Q: How does a nanobody grip a site where hydrophobic side chains lie among charged ones and exposed backbone needs hydrogen-bond partners? The target is a DUF4102 domain-containing protein from Acinetobacter.

Target sequence: MPKVIISLSDSKIKSVISTHKKSLDRNIKLSDGGSLYLLLDKKDGVYWRFDYVRPITKKRATIAIGVYPAYSLAKARSKRNEFREQLTQNLDPQF

Starting nanobody: QVQLVESGGGLVQAGGSLRLSCAASGRTSSVNLMGWFRQAPGKEREFVAAISYNGVFIYYADSVKGRFTISRDNAKNTVYLQMNSLKPEDTAVYYCAAGEYAYLYNLGTGEFDYWGQGTQVTVSS

Structure prediction before any mutation:
Amino acid sequence: MPKVIISLSDSKIKSVISTHKKSLDRNIKLSDGGSLYLLLDKKDGVYWRFDYVRPITKKRATIAIGVYPAYSLAKARSKRNEFREQLTQNLDPQF
Amino acid sequence: QVQLVESGGGLVQAGGSLRLSCAASGRTSSVNLMGWFRQAPGKEREFVAAISYNGVFIYYADSVKGRFTISRDNAKNTVYLQMNSLKPEDTAVYYCAAGEYAYLYNLGTGEFDYWGQGTQVTVSS
Repeated sequence: MPKVIISLSDSKIKSVISTHKKSLDRNIKLSDGGSLYLLLDKKDGVYWRFDYVRPITKKRATIAIGVYPAYSLAKARSKRNEFREQLTQNLDPQF
Repeated sequence: QVQLVESGGGLVQAGGSLRLSCAASGRTSSVNLMGWFRQAPGKEREFVAAISYNGVFIYYADSVKGRFTISRDNAKNTVYLQMNSLKPEDTAVYYCAAGEYAYLYNLGTGEFDYWGQGTQVTVSS
């Protein structure tokens, strides 16, 4: 069965941010695939994050990329691609 | 941990309607996206519909668009699937699914963290 693939967009991000501001009652995570996601926290922060497994230790880790919208969707995607390329080479992006 | 319990399945004639419910319990604050998959005999589990916690993201498979409506009641941690104009090809076990993310670029089975045991829907011709 083919997968359902849905592109994240700035308009959808802005809609979630606007709705989230009305309650701020839980963390909201928007996955853009490839371990990249946007975190909307309970204090009205909006952050790009990258979650991965460290290649040597096998422990989970998170990279803070930047703050949306100043750090754009396009820039966040580019940074994810860079991190994923490093991981395919068994390099830890945080070393 | 999160538990999902489905209800509302059954036997219905083609053209009829059913409403499925799925109640979440446990650490429900980690649950954002909730939805439904289905699996007919001899087929892979396929996406049906999903809805985010704040309602901004609502998705339907093309095969059910216009006939099924997903909704949720966050006070009850419950998601509903209203299934209208049912066809024999809708016959399947329907599984409730939930995940930590409010949005997934890929709505495949591997992207959901929690699953119910399923409820049978049988549509007779």

A: It has to balance nonpolar packing against polar pairing across a helix, strands and loops. All structures and binding outcomes here are computed, not measured. Numbering is sequential along each chain, with no antibody scheme.

Q: What does Y53E do in the binder's CDR2? The tyrosine packs against target D25 and R26 and hydrogen-bonds to D25.

A: It causes a large predicted loss, and the starting design stays. No reliable pose emerges. Glutamate lacks the ring's packing surface and may also repel D25.

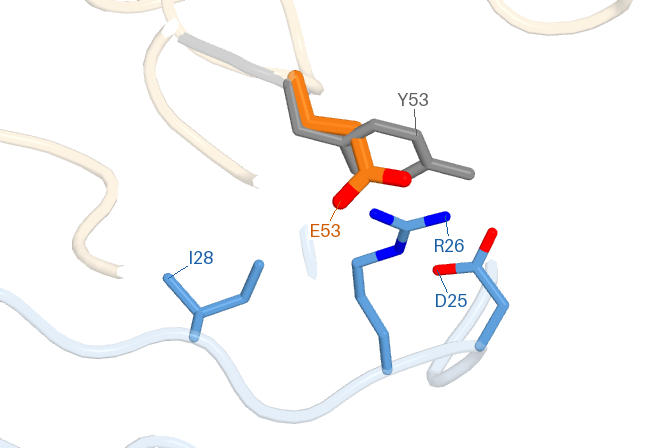
Y53E is overlaid on the starting pose near target D25, R26 and I28, with the old side chain gray, the new one orange and target residues blue. Only one of the repeated predictions is pictured each time, with dashes for its possible hydrogen bonds; the description keeps to bonds found in a majority of the models.

Q: And A102N in CDR3? The alanine makes a backbone hydrogen bond with target K29.

A: Predicted binding is reduced, so alanine stays. Asparagine adds hydrogen bonds to the backbone of target K29 and S31, but the pose shifts, and binder F57 and Y59 lose contact with target K12 and I6, respectively. The larger side chain probably fits only by displacing other parts of the interface.

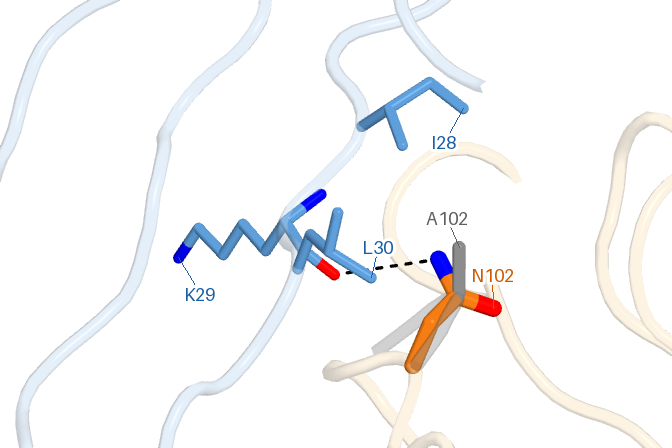
A102N is shown with target I28, K29 and L30.

Q: N54 in CDR2 rests against target T19. What about N54L?

A: Predicted binding is improved, making this the best design so far. Leucine reaches target H20 and I28 as well as T19. Nonpolar packing along this helix seems to outweigh the contacts that binder Y105 and L107 lose with target I6.

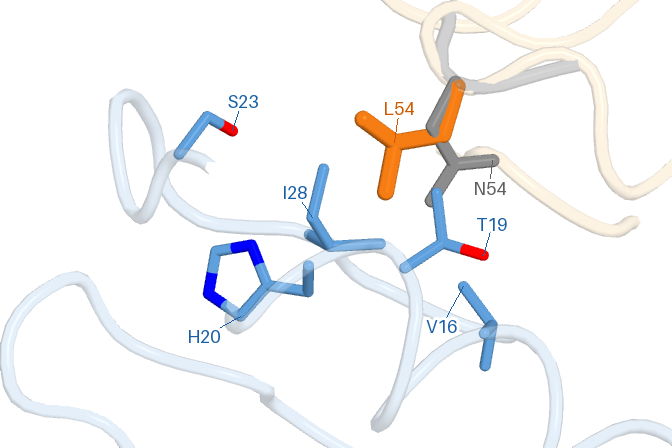
N54L appears beside target V16, T19, H20, S23 and I28.

Q: How does S29W fare in CDR1, where serine only grazes target R26?

A: Predicted binding is unchanged, and the substitution is not kept. Tryptophan also just brushes R26, so its ring apparently finds little to cover.

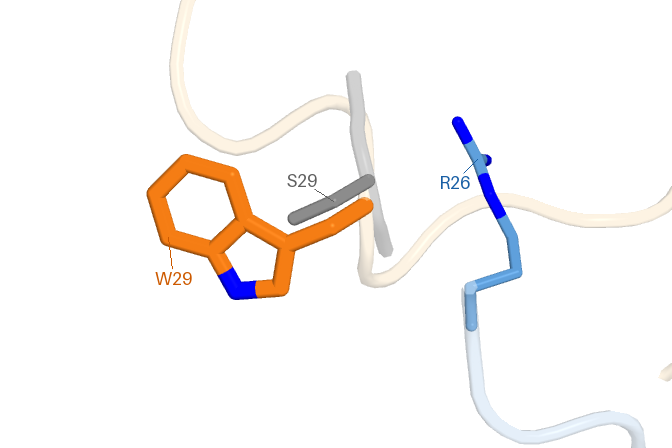
S29W is drawn with target R26.

Q: F57 in CDR2 lies against target K12, V16 and L30. What follows from F57M?

A: It underperforms the best design so far in silico and is dropped. Methionine retains only the V16 contact. A broad ring seems better able to span the target's helix and strand than a slim, flexible chain.

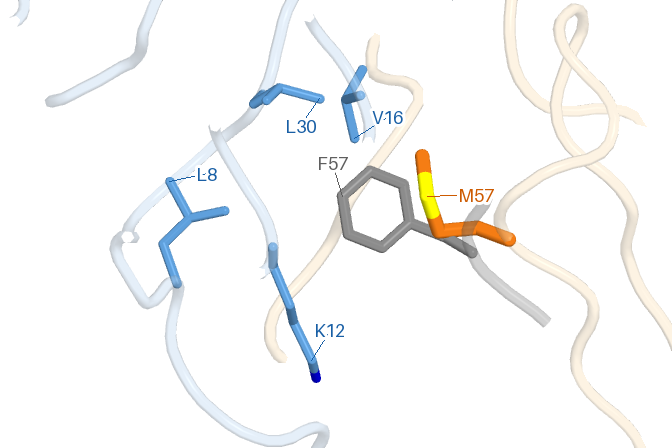
F57M is shown among target L8, K12, V16 and L30.

Q: What about Y101L in CDR3? The tyrosine covers target K29, S31 and Y37.

A: The result is a predicted loss, so tyrosine remains. Leucine touches only K29, probably lacking the reach and flat face to cover the rest of this strand surface.

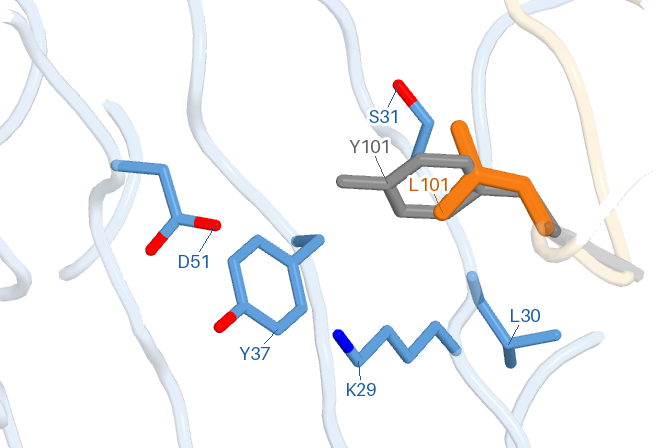
Y101L appears with target K29, L30, S31, Y37 and D51.

Q: Y105 in CDR3 now forms a backbone hydrogen bond with target I5. What does Y105S do?

A: It gives a predicted gain and joins N54L in the best design so far. Serine makes only glancing contact with target V4, I5, I6 and S31, so the contacts do not explain the gain.

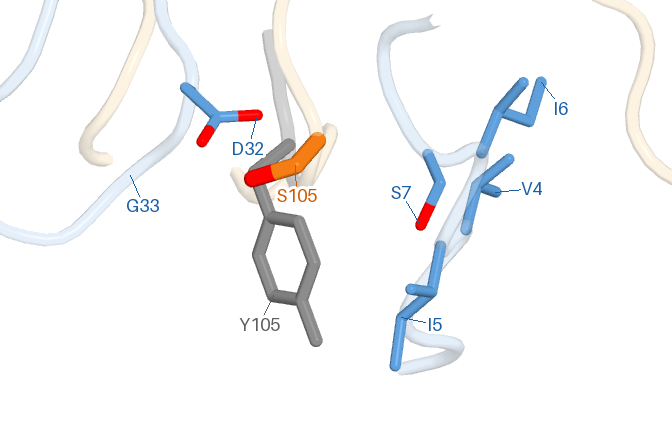
Y105S is shown near target V4 through S7, D32 and G33.

Q: And Y103F in CDR3? The tyrosine packs on target I6, L8, L30 and S31, hydrogen-bonds to the backbone of I6 and L8, and pairs its own backbone with S31.

A: It outperforms the best design so far in silico and is carried forward. Phenylalanine keeps the S31 pairing and nestles against target I6, S7, L8, K12 and L30. Binder S105 gains a backbone bond with target I6 and binder V56 meets target S15, while binder L54 loses target I28. Without the hydroxyl, the ring may settle better into this largely hydrophobic pocket.

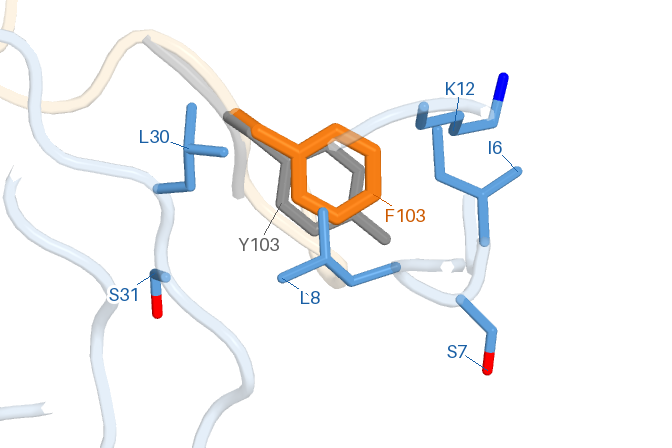
Y103F is drawn among target I6, S7, L8, K12, L30 and S31.

Q: G110 in CDR3 has no consistent contact with the target. Does G110D matter?

A: Predicted binding holds level, and glycine stays. Aspartate finds no lasting partner on the target either, which probably explains the indifference.

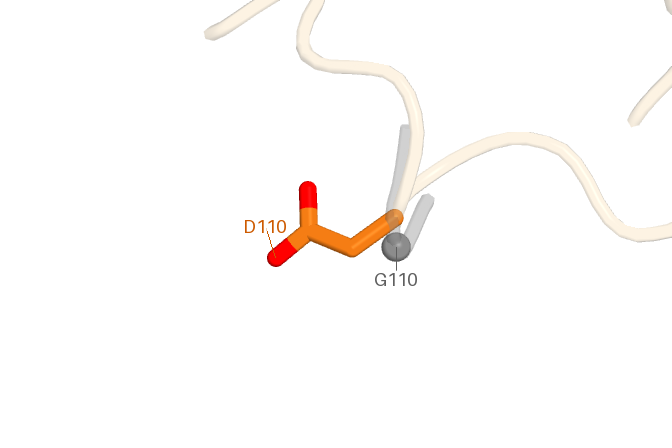
G110D is shown, with no target residue close enough to draw.

Q: V56 in CDR2 sits against target S15, V16 and T19. What comes of V56Y?

A: Predicted binding is sharply reduced, so valine is retained. Tyrosine keeps those contacts and adds a hydrogen bond to T19. However, binder Y101 loses target L30, binder F103 loses target K12, and binder R72 approaches the like-charged target R26. The bulky ring may unsettle the wider interface.

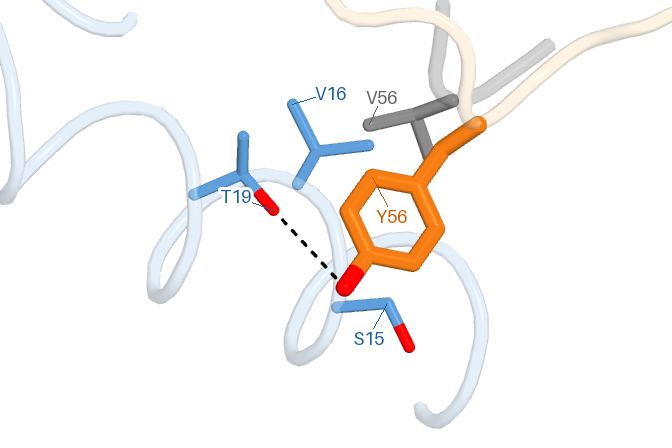
V56Y appears against target S15, V16 and T19.

Q: What about N106T in CDR3, where asparagine lightly touches target K3 and V4?

A: There is no predicted gain or loss, and it is not adopted. Threonine skims target V4 and I5, apparently trading one marginal contact for another.

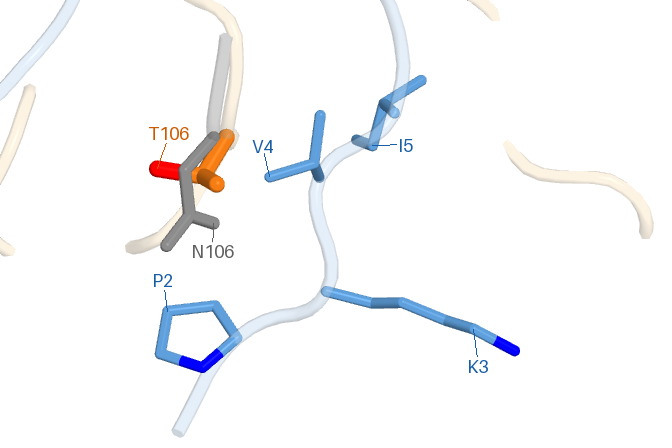
N106T is shown alongside target P2, K3, V4 and I5.

Q: Binder S29 still just brushes target R26. How does S29D do?

A: It performs about the same in silico, so serine stays. Despite its opposite charge, aspartate remains at the fringe of R26 and forms no salt bridge.

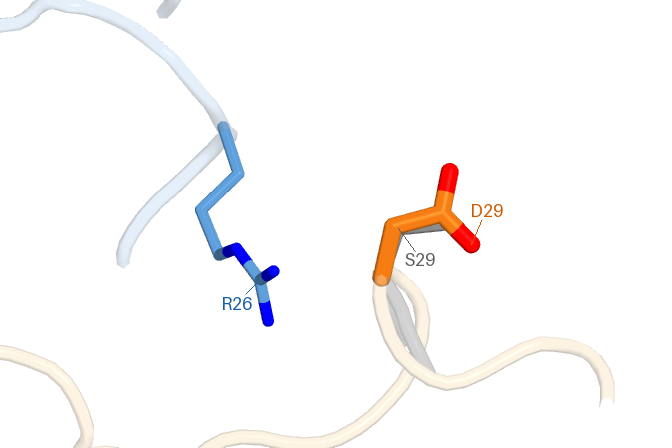
S29D is drawn near target R26.

Q: And N106D, replacing the asparagine that grazes target K3 and V4?

A: Predicted binding is essentially unchanged, and asparagine stays. Aspartate does form a salt bridge with K3, but ion pairs near a flexible terminus may be worth little when water competes for both charges.

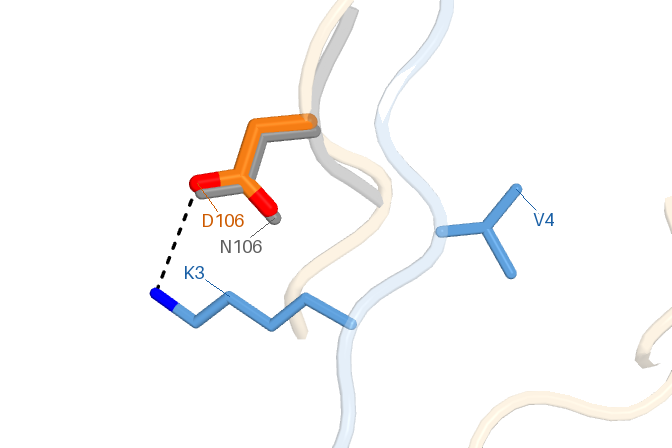
N106D appears with target K3 and V4.

Q: Binder Y53 still packs on target D25 and R26 and hydrogen-bonds to D25. What does Y53K do?

A: It underperforms badly in silico and is discarded. As with glutamate, the complex cannot be modelled with confidence. Since either charge brings a large predicted loss, the likelier common cause is removing tyrosine's packing and hydrogen bond.

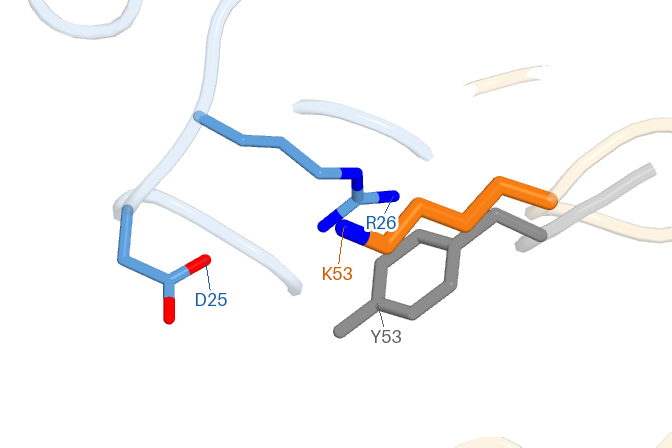
Y53K is shown with target D25 and R26.

Q: What about A102Y, at the alanine whose backbone pairs with target K29?

A: A large predicted loss follows, and alanine is kept. Tyrosine preserves the pairing and packs on target V16, I28 and L30. Yet binder F57 and Y101 both lose L30, and binder E100 loses its salt bridge to K29. Together with A102N, this suggests that extra bulk here disrupts neighbouring contacts.

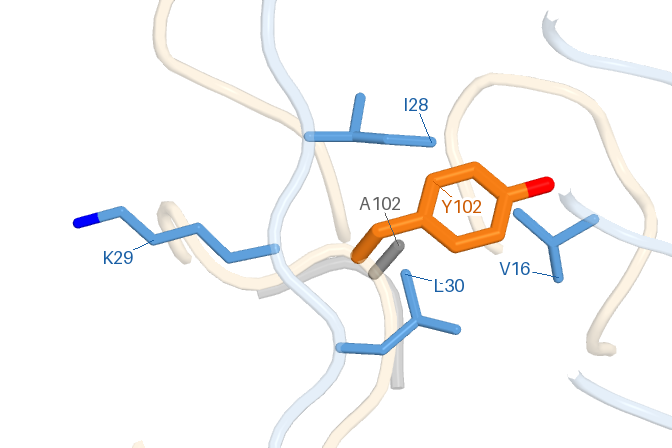
A102Y is drawn among target V16, I28, K29 and L30.

Q: Binder F103 contacts target I6, S7, L8, K12 and L30 and pairs with the S31 backbone. What happens with F103D?

A: Predicted binding is greatly reduced, so phenylalanine remains. Aspartate packs only on L30 and hydrogen-bonds to the S31 backbone. It probably leaves the pocket underfilled while placing a charge among nonpolar groups.

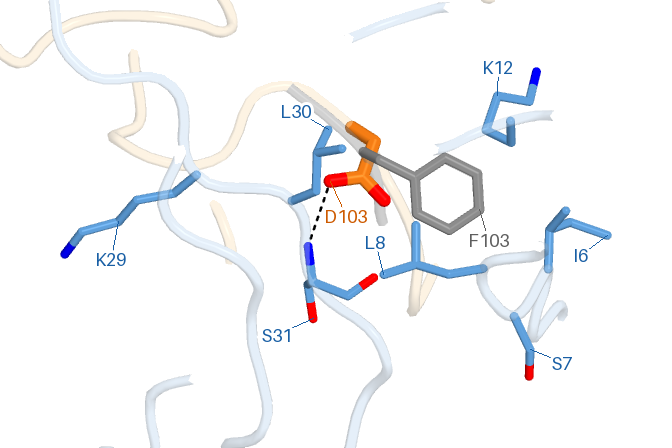
F103D appears with target I6, S7, L8, K12, K29, L30 and S31.

Q: L107 in CDR3 packs against target V4. How does L107P fare?

A: It brings a predicted loss and is not kept. Proline makes no sustained contact with the target. Losing the V4 packing is the likely cause, and proline may also constrain the loop.

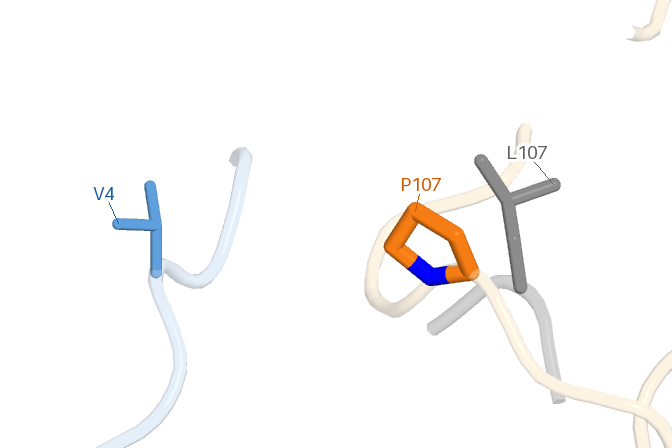
L107P is shown beside target V4.

Q: Which design is best overall?

A: The one carrying N54L+Y105S+Y103F. It far outperforms the starting design in silico, and its interface is predicted with confidence.

Final nanobody: QVQLVESGGGLVQAGGSLRLSCAASGRTSSVNLMGWFRQAPGKEREFVAAISYLGVFIYYADSVKGRFTISRDNAKNTVYLQMNSLKPEDTAVYYCAAGEYAFLSNLGTGEFDYWGQGTQVTVSS

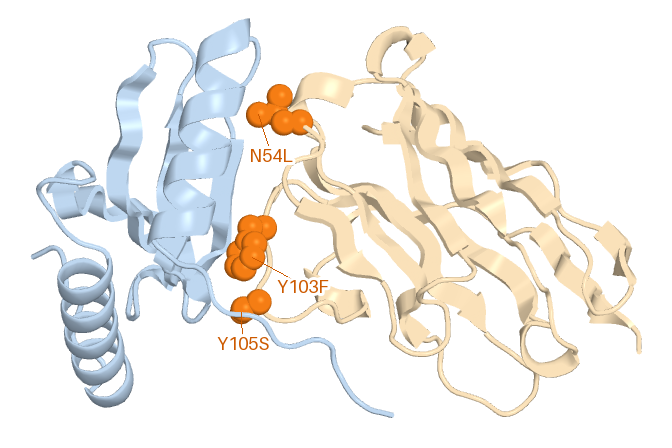
The final complex shows the target in pale blue and the binder in pale orange, with side chains that differ from the start as orange spheres.

Q: What does this target want from a binder?

A: The predictions favor an interface carried by CDR2 and CDR3. In CDR2, that means tyrosine at 53 against target D25 and R26, a nonpolar leucine at 54 on target T19 and H20, a compact valine at 56 on the helix, and an aromatic ring at 57 spanning target K12, V16 and L30.

In CDR3, they favor tyrosine at 101 across the target's strands, a small alanine at 102, phenylalanine at 103 in the pocket lined by target I6, L8 and L30, serine over tyrosine at 105, and leucine at 107 on target V4. The binder's backbone at 102, 103 and 105 pairs with target K29, S31 and I6, respectively.

The substitutions tried at binder positions 29, 106 and 110 make little predicted difference. The things to avoid are charge at 53 or 103, bulk at 56 or 102, losing the rings at 57 or 101, and proline at 107. An added hydrogen bond or salt bridge does not by itself improve predicted binding, especially when surrounding packing is lost.